# A helical minibinder against an Rsd/AlgQ family anti-sigma factor

The starting design was a 67-residue minibinder, modelled with two helices lying against a helical surface of an Rsd/AlgQ family anti-sigma factor from Cellvibrionales. The structures were predictions, and every effect described here came from comparing computed interfaces, with nothing measured.

Target sequence: MTDQSEKASIEPIVNLVAQWLEERRLLLARYGDLANVKPFSAQNTMHRESLREFCQAMVDYLSRVHFEVFEKVNQSQNLFSKEKSNNLLGDLTKRVELTTDHFLDFNDKYLATDDLATLTSDLSILGEELAKRFELEDKVIALVRQAISSSDEN

Starting binder: GVEEARRAYEEYSAESIRALEEFDERVDTSTEEGKEQRRELKRSLFIRLSRLARALREAEAEEARRQ

The predicted pose of the binder on its target:
């Protein structure tokens, strides 16, 4: 009875991580499709629609991580009973959130303009920023997985 | 100042969580239409919350320059 209750409490966190990584994979697929367009044409409605869909998927990804993952991981801080692990989680989460400005600036720019002249270079920079963010996110995921494994053994 | 920017961020963060909870009580999110409406709500809440977070960081940086 107690083991079933504890396992049921942890299972939503495991599912959140799985969903998070699946959505990252889908976002990266859209990025790759967009980054392979060379050259971009402002007159090509397919290029503009692909860009709009990517921006929407990007903001969907960022908002889900914030509202569905970080808020719920923060609410489940019993998994991180050690003060050191809680401090590290807080630091990593803050560092992940600091990457957001660049992505939203990209989104704002391409919602406001039909000019795609710098899009290829902007996407190259965006890809580097996505990699930086994903590295930080991977550290959060590692902490969550470590906490889940420790809970199962005890 | 910094205190005002922090209050604005914190208040909107709490409002955003309540807005999602109220949405879930009102709308059937098992349908594709409900799921899409929820994503739209999350996007709009997140964009504004992020702007408030940026304003707070800018206020903190300004205060640090003044010492």
């Amino acid at each position: 009875m107690t083991d079933q209750s504890e396992k049921a409490s942890i299972e939503p966190i495991v599912n959140l991580v799985a969903q998070w990584l699946e959505e990252r994979r889908l976002l990266l697929a859209r990025y790759g499709d967009l980054a392979n367009v060379k050259p971009f044409s402002a007159q090509n409605t397919m290029h503009r629609e692909s860009l709009r869909e990517f921006c929407q998927a990007m903001v969907d990804y960022l908002s889900r991580v914030h509202f569905e993952v970080f808020e719920k991981v923060n609410q489940s801080q019993n998994l991180f009973s050690k003060e050191k692990s809680n401090n590290l989680l807080g630091d990593l989460t803050k560092r992940v959130e600091l990457t957001t400005d660049h992505f939203l600036d990209f989104n704002d720019k391409y919602l406001a303009t039909d000019d795609l002249a710098t899009l290829t270079s902007d996407l190259s920079i965006l890809g580097e920023e996505l990699a930086k963010r994903f590295e930080l996110e991977d550290k959060v995921i590692a902490l969550v997985r470590q906490a889940i494994s420790s809970s199962d053994e005890n | 100042g910094v205190e005002e920017a922090r209050r604005a961020y914190e208040e909107y963060s709490a409002e955003s969580i309540r807005a999602l909870e109220e949405f879930d009580e009102r709308v059937d999110t098992s349908t594709e239409e409900g799921k899409e409406q929820r994503r739209e709500l999350k996007r709009s809440l997140f964009i504004r919350l992020s702007r408030l977070a940026r304003a707070l960081r800018e206020a903190e940086a300004e205060e640090a320059r003044r010492q």

Binder helix 2 made most of the contacts. Its F46 sat among target L62, S63, H66, T100 and L104, flanked by I47 against target V59 and L49 against target H66. Around these ran a series of salt bridges: binder R38 and K42 to target E68, R43 to D60, R51 to D108, R54 to D101 and D105, and R57 to D101. From helix 1, S16 and L20 joined binder K42 and L45 around target F67.

Each trial changed one binder residue in the working design, meaning the best design up to that point, and was judged against it.

## Helix 1 and the surface around target F67

Trial 1, F23H, was predicted to stabilize the complex. Neither the phenylalanine nor the histidine held a steady contact with the target, so the contacts did not explain the gain. A smaller, more polar ring might have altered how the binder's own helices sat together, but that is conjecture. H23 was carried forward in the working design.

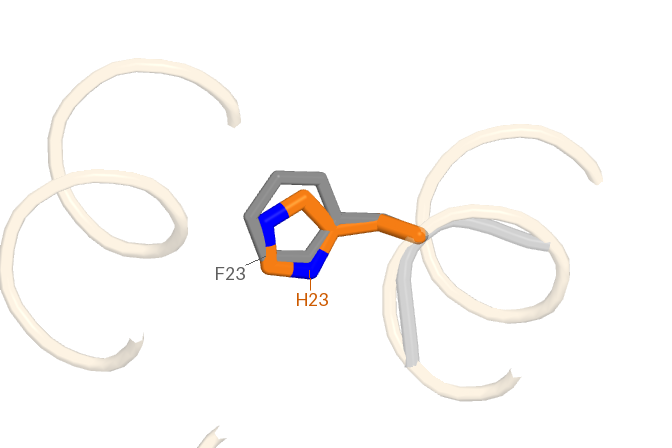
F23H on the binder, with the old side chain in gray and the new one in orange; target residues, blue in the close-ups, are too distant to be drawn here. Here and below, any dashes link polar atoms that lie close in one sampled model; the text goes by what most predictions agree on, which may be fewer bonds.

In trial 2, L45F left predicted binding essentially unchanged. The leucine on helix 2 had rested against target F67, and the phenylalanine did the same. Either hydrophobic side chain apparently served, and the aromatic ring found no additional partner. L45 stayed.

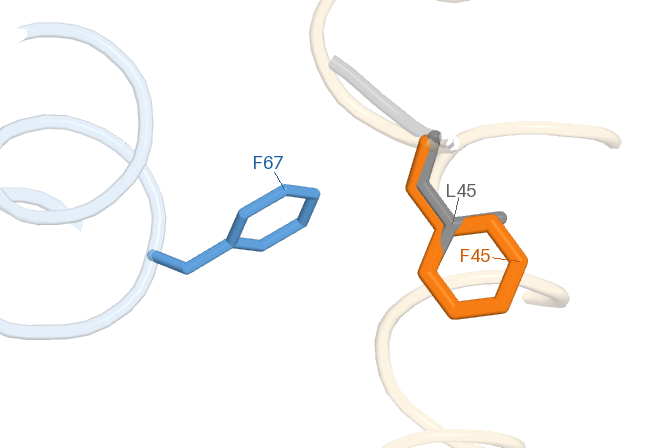
Binder mutation L45F beside target F67.

## The middle and far end of helix 2

Trial 3 introduced F46D, which was predicted to destabilize the complex severely. The phenylalanine had reached target L62, S63, H66, T100 and L104, whereas the aspartate variant could not be placed on the target with confidence. There were therefore no new contacts to interpret. A short, charged side chain would probably leave this largely nonpolar pocket unfilled and be costly to strip of water.

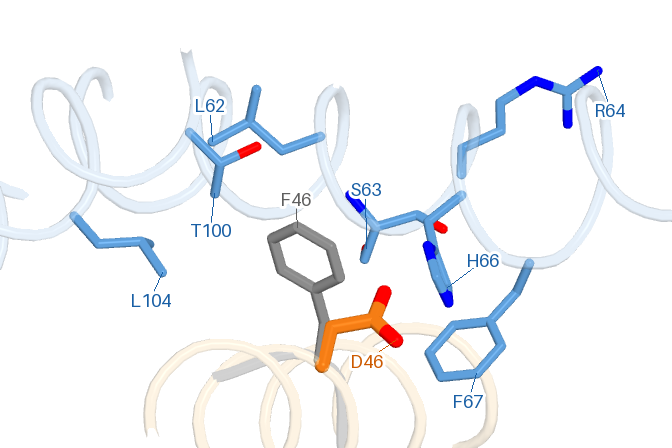
F46D, overlaid on the earlier design's pose, with target L62, S63, R64, H66, F67, T100 and L104.

R54Y, in trial 4, made a far poorer predicted binder. The arginine had lain against target D101 and formed salt bridges with both D101 and D105, while the tyrosine only grazed D101. Arginine's broad, positively charged tip can serve neighboring carboxylates together, and a neutral phenol was apparently no substitute.

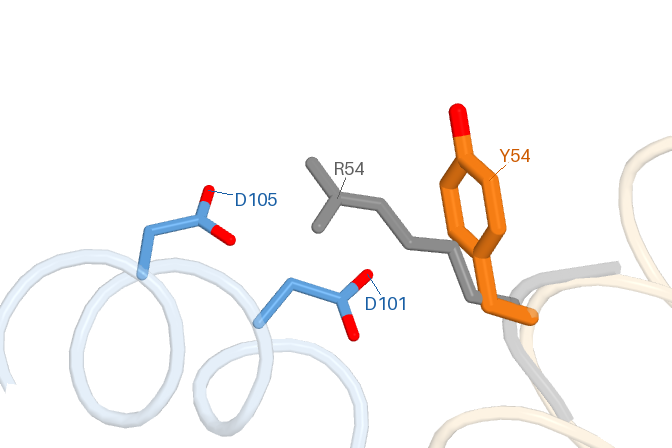
Binder mutation R54Y near target D101 and D105.

Trial 5 made the same exchange a helical turn further on, R57Y, and it was expected to hurt badly. R57 had combined a nonpolar contact to target L98 with a salt bridge to target D101. The tyrosine maintained neither and found no other steady partner. The site seemed to suit a flexible chain that could lie along the leucine and still deliver a charge to the aspartate.

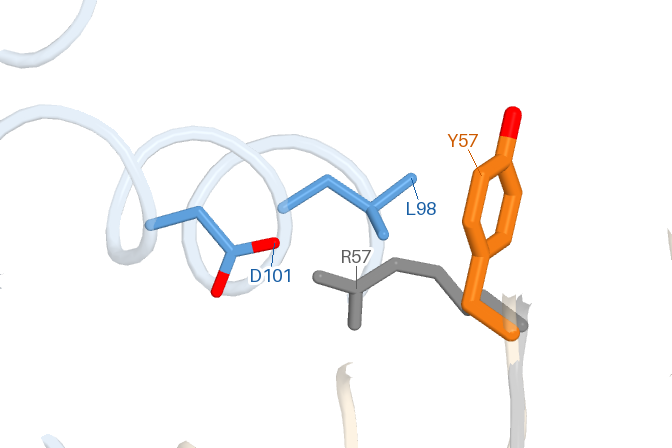
Binder mutation R57Y with target L98 and D101.

## Around target F67 and D60

In trial 6, L20M was predicted to impair binding. Both side chains met target F67 from helix 1, so no change of partner accounted for the result. Methionine is more flexible than the branched leucine and may have fitted the ring less snugly. The working design kept L20.

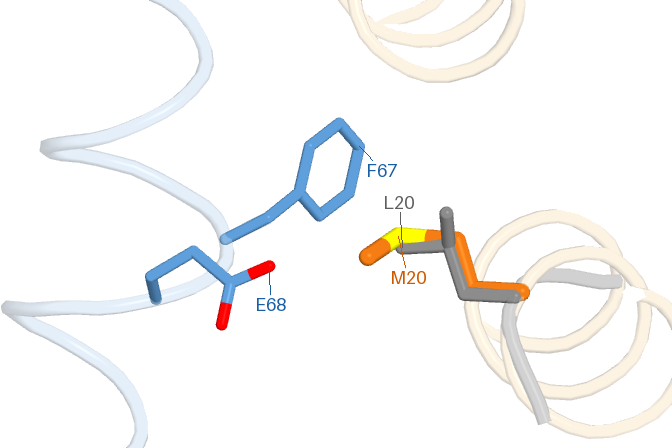
Binder mutation L20M alongside target F67 and E68.

The K42F variant of trial 7 was a poorer predicted binder. The lysine had touched target F67 and E68 and formed a salt bridge with E68, although it also sat near the like charge of target R64. Phenylalanine removed that potential repulsion and lay against target S63, R64, F67 and E68, but it could not make the salt bridge. The charge pair seems to have been worth more than the broader contact.

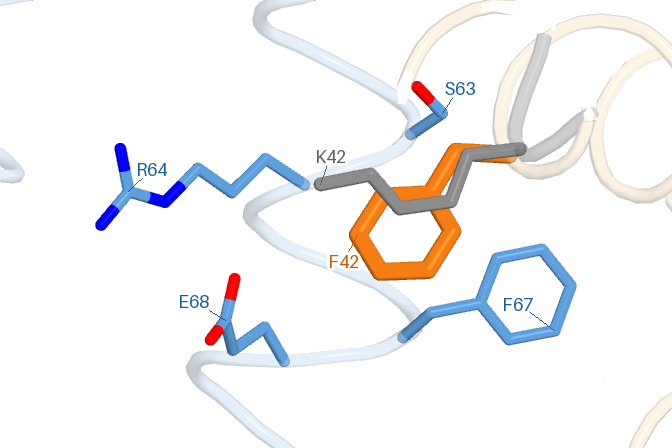
Binder mutation K42F among target S63, R64, F67 and E68.

Trial 8, R43K, was predicted to destabilize the complex. The arginine had stretched across target Q56, V59 and D60, forming a salt bridge with D60. Lysine still touched V59 and D60 but lost both the Q56 contact and the bridge, while neighboring binder K42 picked up a contact with target S63. Positive charge alone was apparently insufficient, and arginine's reach and flat guanidinium group probably mattered too.

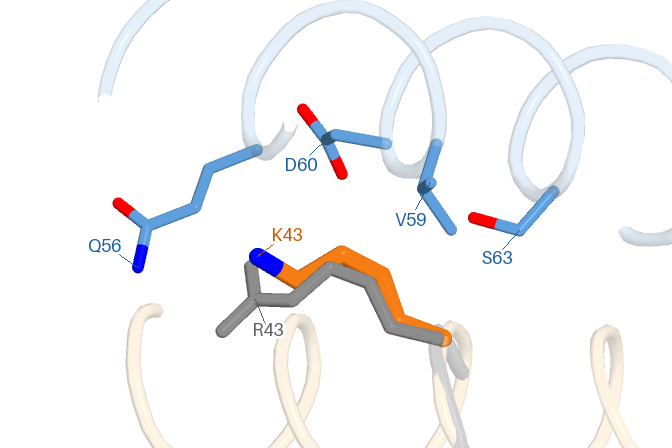
Binder mutation R43K with target Q56, V59, D60 and S63.

## The surfaces flanking binder F46

With S50V in trial 9, predicted binding was about the same. The serine had only brushed target T100 and L104, and the larger, nonpolar valine settled against both. At the same time, binder F46 lost its contact with L104. The valine may simply have taken over surface that was already covered, and the mutation was not kept.

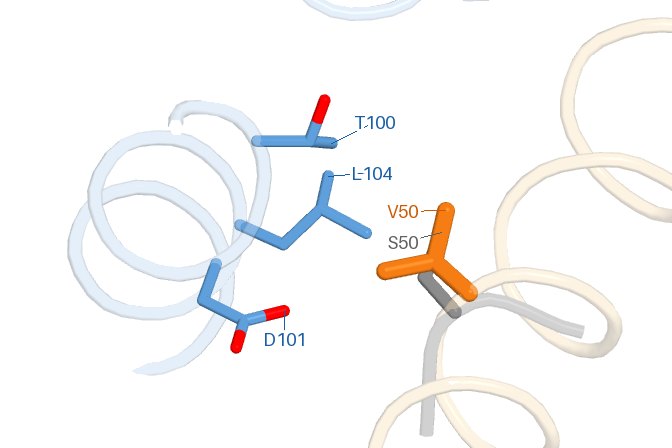
Binder mutation S50V near target T100, D101 and L104.

Trial 10 tested R43Q, which was expected to hurt. Glutamine kept the contacts with target V59 and D60 and hydrogen-bonded to the backbone of target Q56, but gave up the arginine's salt bridge to D60. Binder K42 now bridged to D60 and also touched target S63, yet this did not make up the difference. Both replacements at position 43 had lost its direct bridge to D60, which suggests that this particular pairing was valuable. R43 remained.

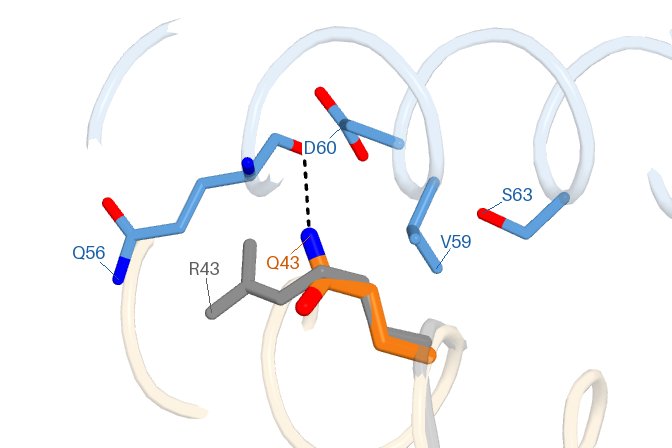
Binder mutation R43Q with target Q56, V59, D60 and S63.

Y9S, in trial 11, had no appreciable predicted effect on the complex. The tyrosine on helix 1 had been only in glancing contact with target H66, and the serine had no steady partner. Even a large ring could apparently be removed at little cost when it sat at the fringe of the interface. The working design retained Y9.

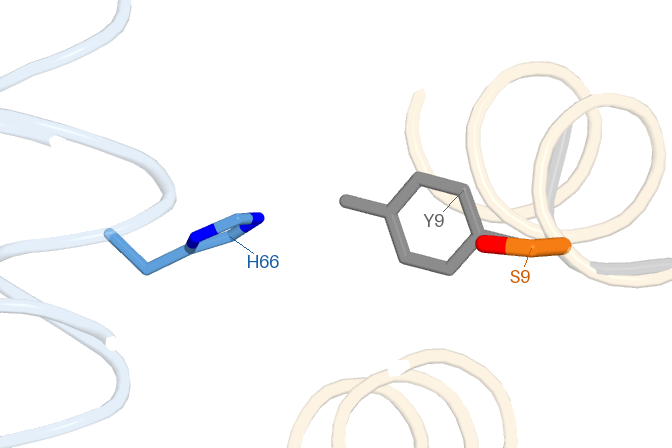
Binder mutation Y9S near target H66.

In trial 12, F46T was predicted to impair binding drastically. As with aspartate, no reliable bound arrangement emerged to replace the one in which phenylalanine met target L62, S63, H66, T100 and L104. Threonine is uncharged, so an unwelcome charge could not explain both results. The likelier common cause was the loss of a large hydrophobic ring that anchored helix 2.

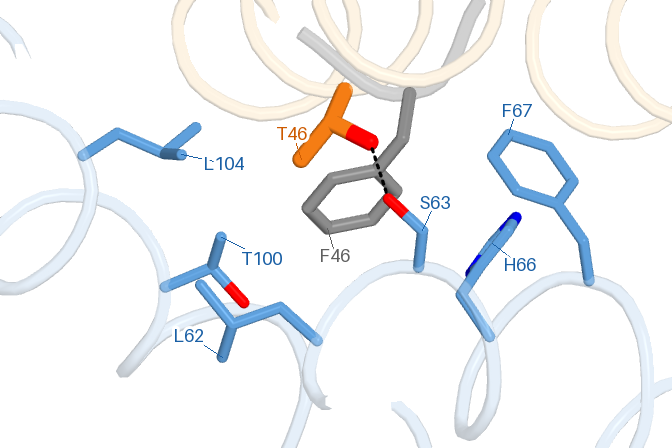
Binder mutation F46T with target L62, S63, H66, F67, T100 and L104.

## The edges at target E71 and L98

Trial 13, S13R, was predicted to improve binding. The short serine on helix 1 had made no steady contact with the target. Arginine reached across to lie against target E71 and form a salt bridge with it. The gain plausibly came from engaging an acidic residue for which the binder had offered no charged partner. R13 joined H23 in the working design.

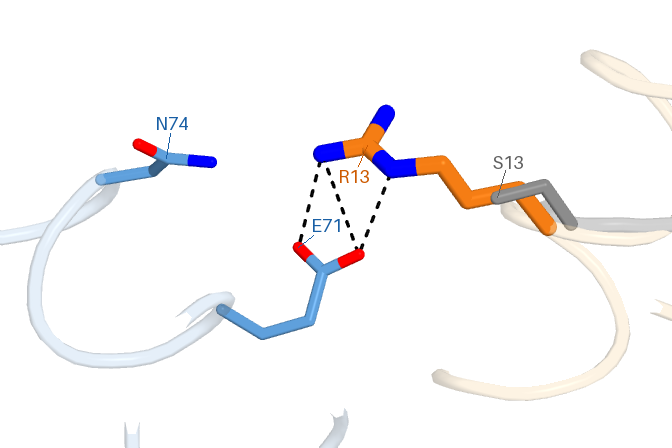
Binder mutation S13R with target E71 and N74.

Trial 14 brought R57M, a poorer predicted binder. Methionine preserved the arginine's contact with target L98 but could not form its salt bridge to target D101. The setback was less severe than with tyrosine, which had lost both interactions. Together the two variants suggested that the nonpolar stem and the charged tip of R57 each contributed, and the arginine stayed.

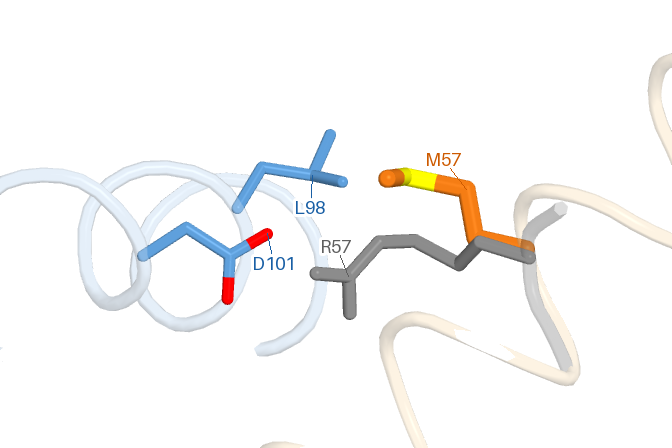
Binder mutation R57M with target L98 and D101.

I17N, in trial 15, was expected neither to help nor to hurt. The isoleucine on helix 1 had just skimmed target E71, and the asparagine made fuller contact with it, though without a hydrogen bond or salt bridge. Closer contact alone seemed to add little at a glutamate that binder R13 already engaged. I17 was retained.

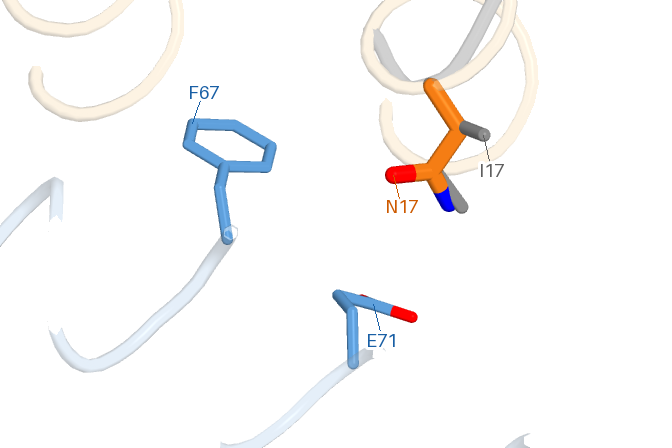
Binder mutation I17N near target F67 and E71.

In trial 16, R13Y was predicted to destabilize the complex greatly. The tyrosine hydrogen-bonded to target E71, replacing the arginine's side-chain packing and salt bridge. Since neither serine nor tyrosine matched arginine here, a long, positively charged side chain was probably what suited the site. A neutral hydrogen bond did not stand in for it, although the contacts alone did not fully explain so large a loss.

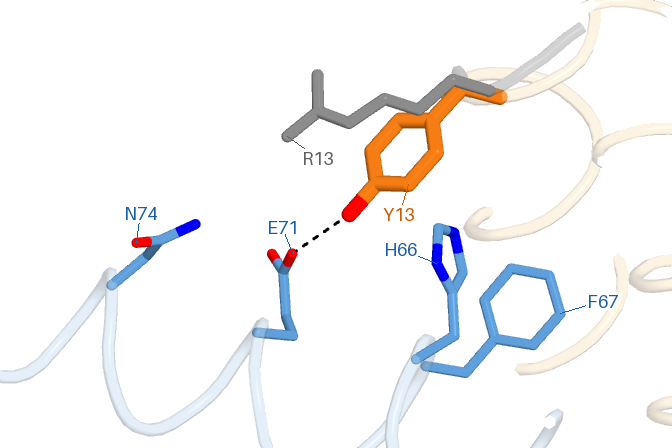
Binder mutation R13Y with target H66, F67, E71 and N74.

## The assembled interface

The best design overall was the one from trial 13, carrying F23H and S13R. It was a far better predicted binder than the starting design, and its interface was modelled with confidence.

Final binder: GVEEARRAYEEYRAESIRALEEHDERVDTSTEEGKEQRRELKRSLFIRLSRLARALREAEAEEARRQ

The original salt bridges all persisted, joined by the one from binder R13 to target E71. Binder R39 also touched target D60, and L49 reached target F67 as well as H66. F46 remained among target L62, S63, H66 and T100, though no longer in steady contact with L104.

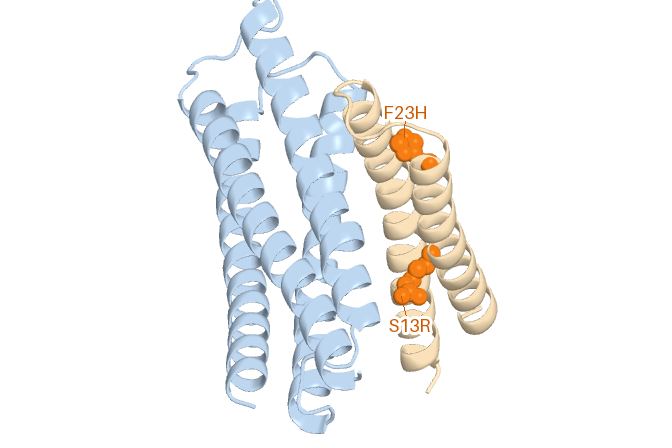
The whole final complex, with the target in pale blue, the binder in pale orange and the side chains changed by F23H and S13R as orange spheres.

## What this target wants from a binder

The predictions favored a hydrophobic center bordered by positive charges. At the center, they called for a large nonpolar side chain at binder position 46, where phenylalanine occupied the pocket beside target L62 and H66. Around target F67, leucine was preferred to methionine at binder position 20, while position 45 accepted leucine or phenylalanine.

Along the acidic border, they favored arginine at binder position 13 for target E71, at 43 for D60, at 54 for D101 and D105, and at 57 for D101 and L98, with lysine at 42 for E68. Binder R38 and R51 also formed salt bridges but were never varied. Histidine was favored over phenylalanine at position 23 for reasons the interface did not reveal, and positions 9, 17 and 50 tolerated the one change tried at each.

The changes to avoid, on these predictions, were a small polar residue at position 46, lysine in place of R43, and any trade of the tested salt bridges for aromatic bulk, nonpolar contact or a neutral hydrogen bond.